The target is the Fe2+/Zn2+ uptake regulation protein from Acidovorax.

Target sequence: MSDCPTLLQRLRDAGLRPTTARIGILQVIQAAGACGVAADDVFRQMLLRGTRVSVSTVYRAIHQLEFLGVLLQGRSDHSLRTTYRLGPVAQQPVEVRMACRGCARSVALPGAQLRSEVERRAAEQGMQPAMGELVFQVDCLAPQTCRAGASVGRLAS

Starting minibinder sequence: QMVMNVVKLLAELPASELEEYLGDIVEDILENQGLTNKAAIKRLLDRFDQAAYEYGKNRDPKKMYEIFDAVMKVGRRKYGIDVPPPQ

Backbone model:
């Protein structure tokens, strides 16, 4: 279980800048796992960890995070209090595709950072990539993986 | 500790993003704690350097130096402070 980049990425994917309130909330809730945490317990745990924020900031940030899907509401079995847990990782990972120019081979690879860089560079030119997968044209390194070559000359079809 | 936990999160970012994220986080910490004088700001930035050293010296020295660079840039560019990395 990786222990960190998903919190900052979750905030970025939701369009949120990282604040200590948002980070602290997510860390407290992540530590609690599937049990979830009530909002006042989140605030208390943040105070114990030395994060100085107002209670109103914490509650507003929790509700914003829940509205954006970063957090999901639940109920405590014992007190019927509203609890919060981390929402699902985005329904599909951001991927890029490498497609060979010489054959039908293609692969999809994790590419969230690469897509973000392309978006940033395109915006500098007043452009944006289309909604969909980025596709990079490549060549295979080994001929036997690229084509099952027939030795008979090229077919002029 | 919050600073160490932030450093762990920063370590997963590419070098090009470190200054912006760190700057946002430092700004938020200073605002929430009411820290305005340069000595207090420098102490906070030194804590980030120390946490980066402890996290990265035996794990990822390249990332450690990248975070040192981001701390120096935030200090100089946003606060007019020199924050040399630890030995």
């Amino acid at each position: 279980m990786s222990d960190c980049p998903t919190l900052l990425q979750r905030l970025r994917d939701a369009g949120l800048r990282p604040t200590t309130a948002r980070i602290g909330i997510l860390q407290v809730i992540q530590a609690a796992g599937a049990c979830g945490v009530a909002a006042d317990d989140v605030f208390r745990q943040m105070l114990l960890r030395g994060t100085r924020v107002s209670v109103s900031t914490v509650y507003r940030a929790i509700h914003q995070l829940e509205f954006l899907g970063v957090l999901l509401q639940g109920r405590s079995d014992h007190s019927l209090r509203t609890t919060y847990r981390l929402g699902p990782v985005a329904q599909q990972p951001v991927e890029v595709r490498m497609a060979c120019r010489g054959c039908a081979r293609s692969v999809a690879l994790p590419g969230a950072q690469l897509r973000s860089e392309v978006e940033r560079r395109a915006a500098e030119q007043g452009m944006q990539p289309a909604m969909g997968e980025l596709v990079f044209q490549v060549d295979c390194l080994a001929p036997q993986t690229c084509r099952a070559g027939a030795s008979v000359g090229r077919l002029a079809s | 500790q919050m600073v160490m936990n932030v450093v762990k999160l920063l370590a997963e970012l590419p070098a090009s993003e470190l200054e912006e994220y760190l700057g946002d986080i430092v700004e938020d910490i200073l605002e929430n704690q009411g820290l305005t004088n340069k000595a207090a700001i420098k102490r906070l930035l030194d804590r980030f350097d120390q946490a980066a050293y402890e996290y990265g010296k035996n794990r990822d020295p390249k990332k450690m130096y990248e975070i040192f660079d981001a701390v120096m840039k935030v200090g100089r560019r946003k606060y007019g402070i020199d924050v040399p990395p630890p030995q």

All structures and binding changes described here are computed predictions, and none has been measured in the lab.

## Mutant 1: position 24

D to Y at position 24 of the binder is predicted to weaken binding. In the starting design, D24 sits on helix 2, lies against target R17 and P18, and forms a salt bridge with that arginine. With tyrosine, the binder can no longer be placed reliably. Losing a negative charge beside an arginine is a plausible cause, though the bulk of the ring may matter too. D24 stays.

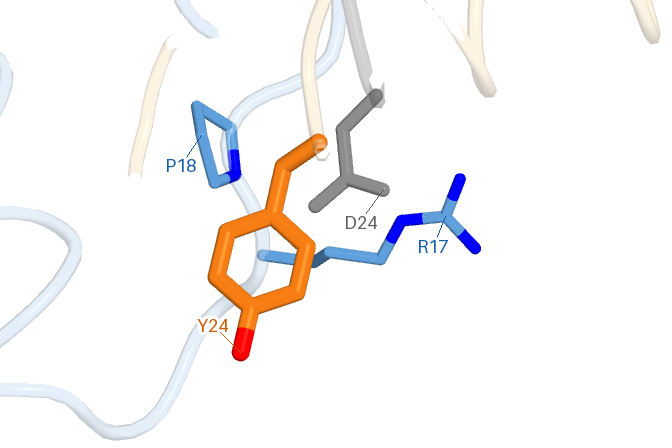
D to Y at position 24 beside target R17 and P18, with the old side chain in gray, the new one in orange and target residues in blue. In every panel, a dashed line is a polar contact in that particular model; the text counts only contacts that most of the models share.

## Mutant 2: position 14

With P to V at position 14, the modelled interaction gets weaker. Binder P14 lies in the loop between helices 1 and 2 and makes no consistent contact with the target, yet the mutant's docking is uncertain. Contacts don't explain this. Proline restricts the backbone, so it may help set the angle between the helices, and it is retained.

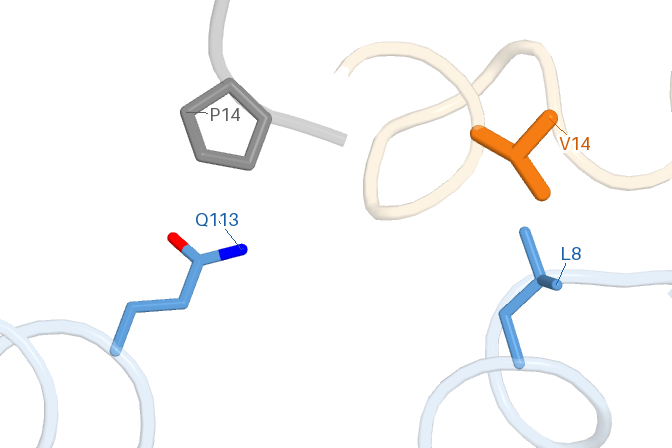
P to V at position 14, superimposed on the earlier design's pose, with target L8 and Q113.

## Mutant 3: position 12

E to R at position 12 is inferior to the starting design by the score. Binder E12, at the end of helix 1, has no stable partner on the target, and the arginine mutant yields no trustworthy complex. The charge reversal could disturb local electrostatics, but there is no specific lost contact to blame.

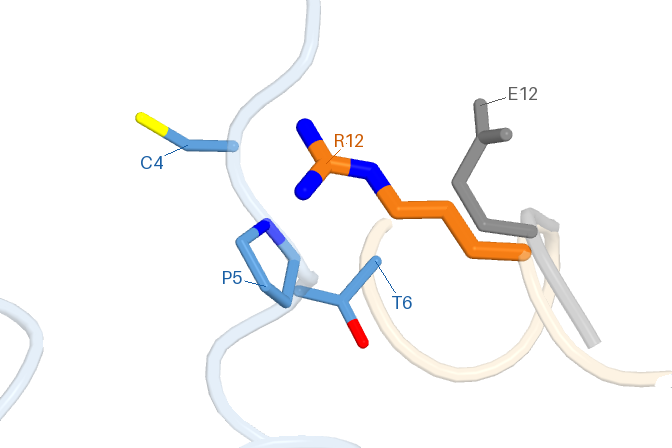
E to R at position 12, shown with target C4, P5 and T6.

## Mutant 4: position 28

D to Y at position 28 is predicted to be damaging. From helix 2, binder D28 rests against target T19 and T20 and hydrogen bonds to both the backbone and the side chain of T20. A short carboxylate is well suited to accepting such bonds, and a tyrosine probably cannot reproduce the geometry. The mutant has no well-defined binding mode and is dropped.

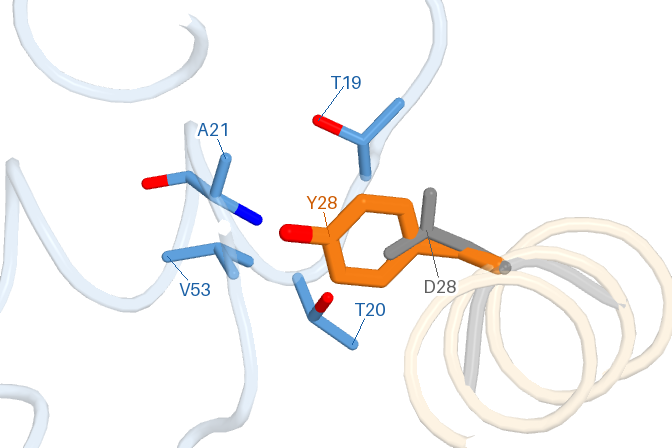
D to Y at position 28, overlaid on the earlier design's pose, with target T19, T20, A21 and V53.

## Mutant 5: position 12

E to W at position 12 weakens the modelled interaction. The glutamate has no persistent target contact to lose, and the tryptophan complex is too uncertain to show whether the ring finds one, so the cause remains open. Arginine and tryptophan both remove a negative charge and add bulk, and either change could be responsible.

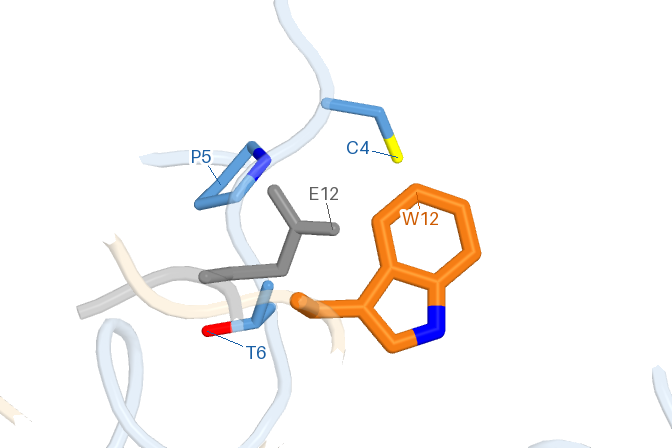
E to W at position 12, shown with target C4, P5 and T6.

## Mutant 6: position 32

Predicted binding falls with N to E at position 32. Binder N32, one turn along helix 2 from D28, hydrogen bonds to target T20. Glutamate is longer, cannot donate a hydrogen bond from its side chain, and puts another negative charge near D28. Any of these might hurt, but the mutant is not positioned firmly enough to tell which.

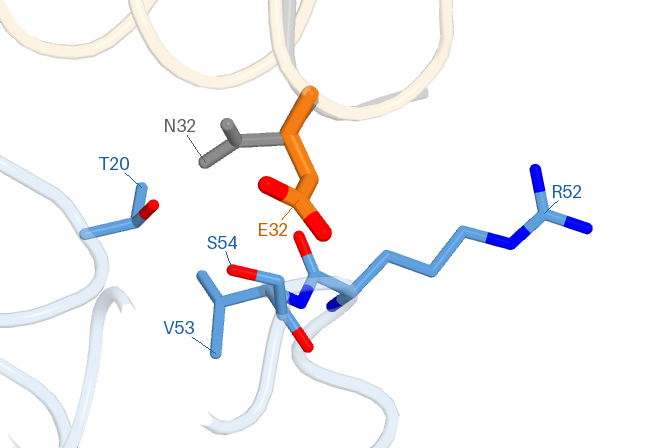
N to E at position 32, superimposed on the earlier design's pose, with target T20, R52, V53 and S54.

## Mutant 7: position 2

M to T at position 2 is predicted to be tolerated, coming out about level with the starting design. Binder M2, at the beginning of helix 1, leans on target T20, whereas the shorter threonine only grazes it. That packing seems to contribute little at this stage. With nothing gained, methionine stays.

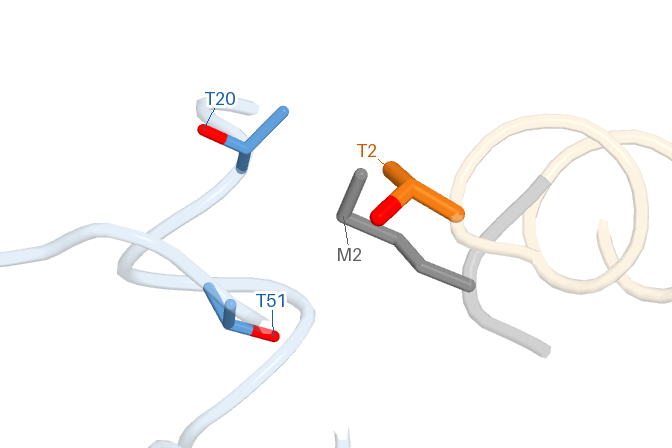
M to T at position 2, shown with target T20 and T51.

## Mutant 8: position 28

The modelled interaction gets weaker with D to N at position 28. The aspartate's hydrogen bonds to target T20 give way to a complex with no reliable arrangement. Asparagine is nearly the same size, so bulk is an unlikely explanation. More probably the site needs the charge, or both acceptor oxygens, which tyrosine also lacks. The starting design is still the best design so far.

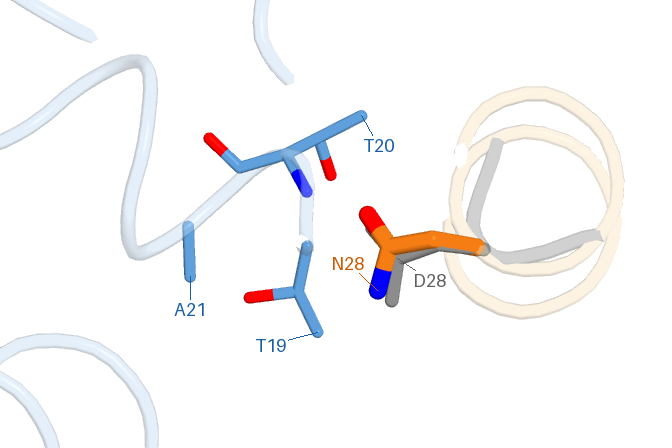
D to N at position 28, overlaid on the earlier design's pose, with target T19, T20 and A21.

## Mutant 9: position 1

Q to S at position 1 is predicted to strengthen binding. The glutamine at the binder's N terminus has no lasting target contact, while serine just brushes target R49. Farther away, the backbone of binder D24 gains a hydrogen bond to target R17. A smaller residue may let the terminus settle closer, although so light a touch hardly explains the gain. S1 is carried forward.

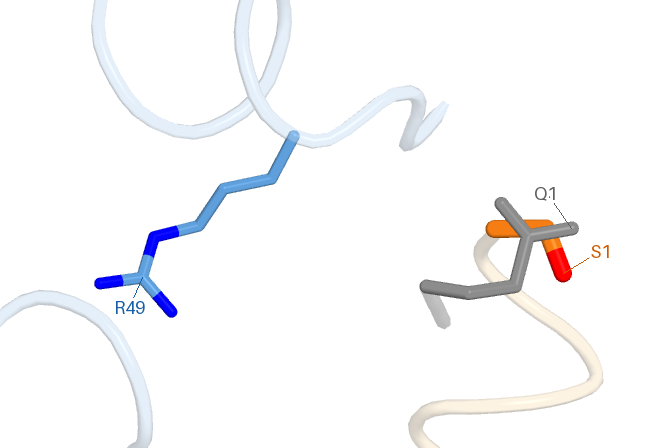
Q to S at position 1, shown with target R49.

## Mutant 10: position 9

L to A at position 9 makes the modelled interaction much stronger than in the best design so far. Binder L9, on helix 1, contacts target L8 and Q27, and alanine keeps only the contact with L8. One turn away, however, binder N5 gains hydrogen bonds from its backbone to target Q27, and from its side chain to target T51 and the backbone of R49.

There are losses too: binder E17 gives up its salt bridge and Y21 its hydrogen bond to target R12, and the D24 backbone lets go of target R17. The likely reading is that leucine holds helix 1 off the surface, and alanine lets it seat well enough to outweigh those costs. A9 joins S1 in the best design so far.

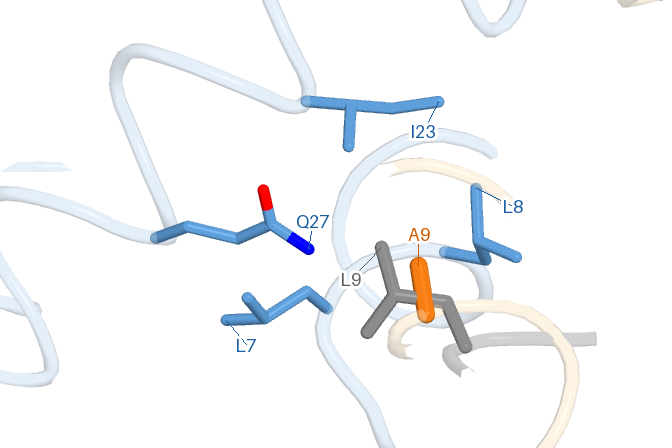
L to A at position 9, shown with target L7, L8, I23 and Q27.

## Mutant 11: position 24

D to Y at position 24, now alongside S1 and A9, is inferior by the score. Here binder D24 forms a salt bridge with target R12 and touches P18. Tyrosine lies against target R17 and P18 but cannot form a salt bridge.

Elsewhere, binder A9 reaches target I23, Y21 regains its hydrogen bond to target R12, and D28 gains one to the target T20 backbone, while binder L13 leaves target Q9. The added contacts don't compensate, which suggests that charge is what counts near these arginines. D24 is kept.

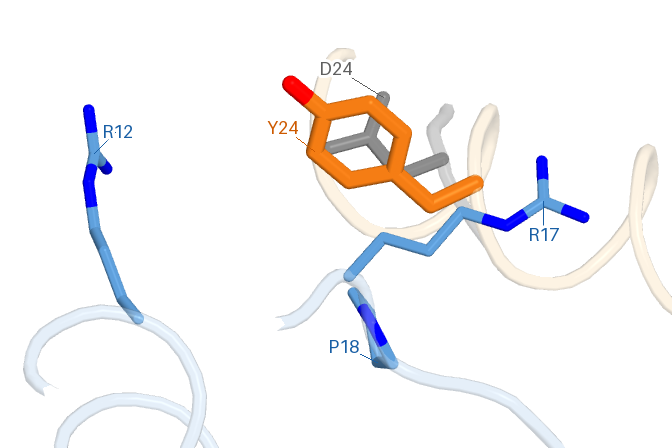
D to Y at position 24, shown with target R12, R17 and P18.

## Mutant 12: position 13

L to A at position 13 is predicted to be advantageous. Binder L13, in the loop after helix 1, contacts target T6, L8 and Q9, whereas alanine only skims L8. Meanwhile, the salt bridge between binder E17 and target R12 returns. As at position 9, trimming a leucine may allow a better fit for polar groups nearby. The best design so far now carries S1, A9 and A13.

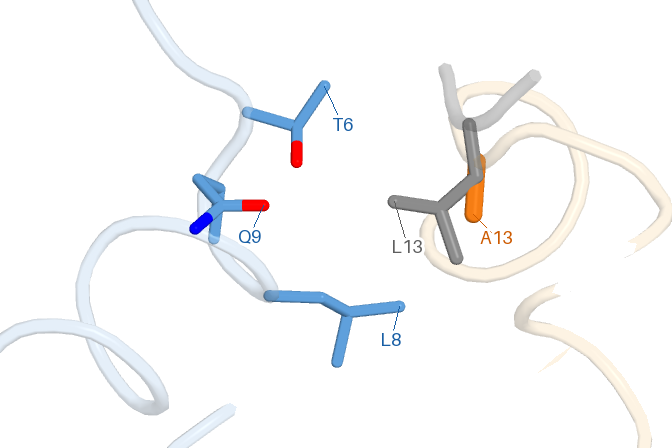
L to A at position 13, shown with target T6, L8 and Q9.

## Mutant 13: position 28

D to H at position 28 is predicted to weaken binding severely. Binder D28 sits against target T19 and hydrogen bonds to the backbone of T20, and with histidine no dependable complex emerges. A larger, mostly neutral ring is presumably a poor substitute for a carboxylate facing a backbone NH. This agrees with the tyrosine and asparagine results, and aspartate stays.

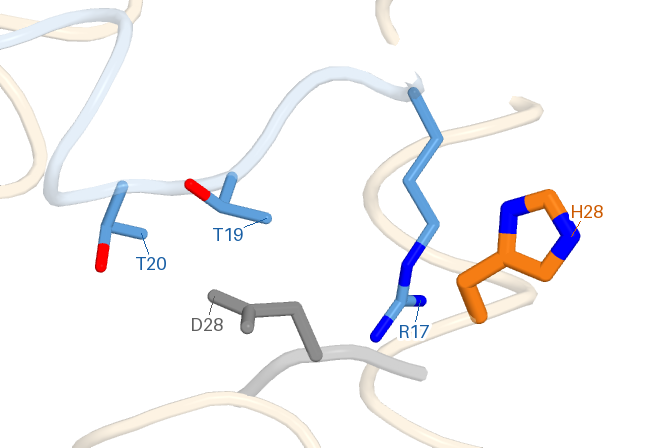
D to H at position 28, superimposed on the earlier design's pose, with target R17, T19 and T20.

## Mutant 14: position 24

With D to Q at position 24, the modelled interaction gets far weaker. The aspartate contacts target R17 and P18, but glutamine keeps only P18. Binder A9 picks up target I23, while binder M2 loses its backbone hydrogen bond with target G50. D24 has no salt bridge in the best design so far, yet its charge may still be valuable near target R12 and R17. That would account for both neutral replacements faring poorly.

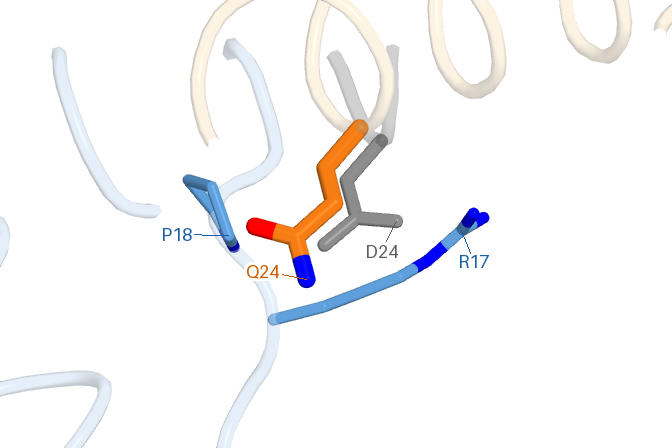
D to Q at position 24, shown with target R17 and P18.

## Mutant 15: position 12

E to K at position 12 is predicted to be damaging. In the best design so far, binder E12 rests on target T6, while lysine makes only glancing contact with T6 and Q30. Looser packing may contribute, but arginine and tryptophan also do worse in a design without that contact. Loss of the negative charge is common to all three and may be the better explanation.

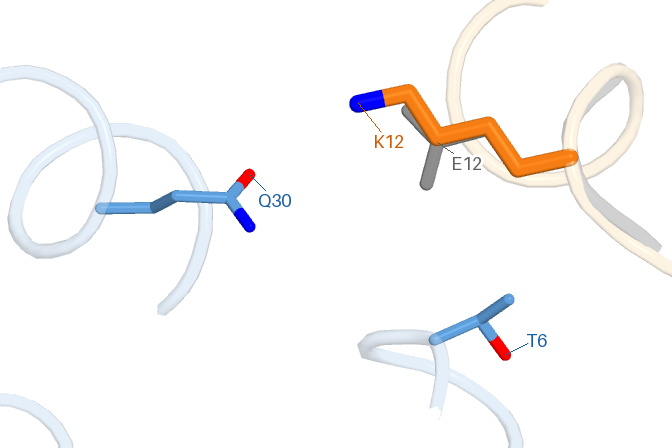
E to K at position 12, shown with target T6 and Q30.

## Mutant 16: position 10

L to M at position 10 lowers predicted binding. Either side chain on helix 1 makes only marginal contact with target L8. The difference appears at the binder's N terminus, where S1 and M2 lose their backbone hydrogen bonds with target R49 and G50, respectively. Leucine may act indirectly by helping to position helix 1, and it is retained.

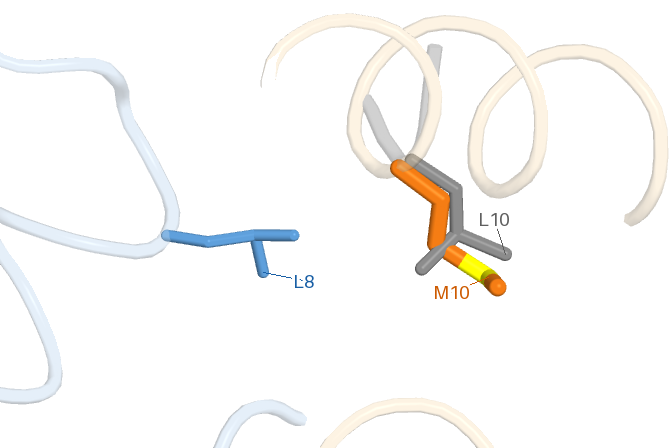
L to M at position 10, shown with target L8.

## Mutant 17: position 21

By the score, Y to I at position 21 is far inferior to the best design so far. Binder Y21, on helix 2, spans target L8 and R12, while isoleucine reaches only L8. Binder D28 gains a hydrogen bond to target T20, but M2 loses its backbone bond with target G50. The long, flat ring probably covers the leucine and arginine side chains in a way that a short, branched residue cannot.

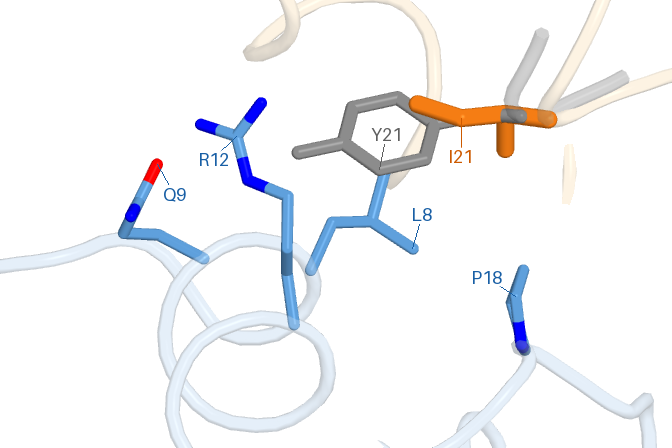
Y to I at position 21, shown with target L8, Q9, R12 and P18.

## Mutant 18: position 2

M to R at position 2 is predicted to be highly damaging. Arginine still lies against target T20, as methionine does, but the backbone hydrogen bond with target G50 disappears. A positive charge may be unwelcome beside a stretch of target that includes R49 and R52. This would fit the tolerance of neutral threonine, although that mutation is made in the starting design. M2 stays.

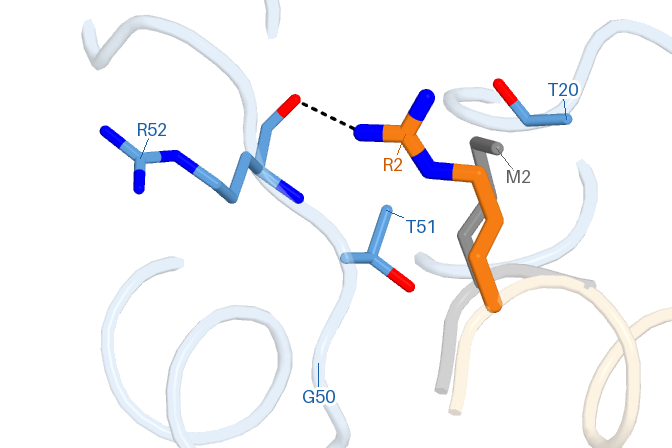
M to R at position 2, shown with target T20, G50, T51 and R52.

## The final design and what the target wants

The best design overall is mutant 12, which combines Q to S at position 1, L to A at position 9 and L to A at position 13. Its modelled interaction is far stronger than that of the starting design, and its interface is predicted with confidence.

Final sequence: SMVMNVVKALAEAPASELEEYLGDIVEDILENQGLTNKAAIKRLLDRFDQAAYEYGKNRDPKKMYEIFDAVMKVGRRKYGIDVPPPQ

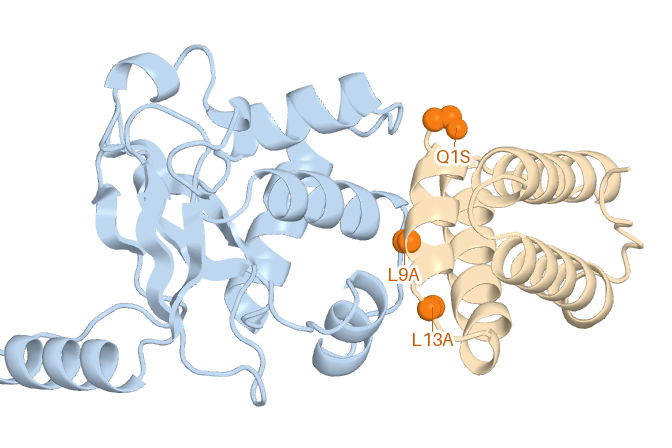
The whole final complex, with the target in pale blue, the binder in pale orange and the side chains that differ from the start as orange spheres.

The predictions favor an acidic helix 2 laid across target R12 and the stretch from R17 to T20. Aspartate is preferred at binder position 28, where it accepts a hydrogen bond from the target T20 backbone, and at position 24, against target R17 and P18. Tyrosine is favored at position 21 to cover target L8 and R12. Binder E17 and E31 form salt bridges with target R12 and R17, respectively, while I25 supplies nonpolar packing against target P18 and I23, and I29 against T20. These last four positions are not mutated, so their roles rest on the modelled structure alone.

Along helix 1 and its flanking loops, the predictions favor small side chains at positions 1, 9 and 13. With these in place, the binder's N-terminal backbone pairs with target R49 and G50, and binder N5 hydrogen bonds to target Q27, R49 and T51. An uncharged residue at position 2 is preferred, as is keeping binder L10, E12, P14 and N32, despite their limited direct contact in the final complex. The changes to avoid, by these predictions, are removing the acid at position 12, 24 or 28, adding positive charge at position 2, trading the ring at position 21 for isoleucine, and putting bulky leucines at positions 9 and 13.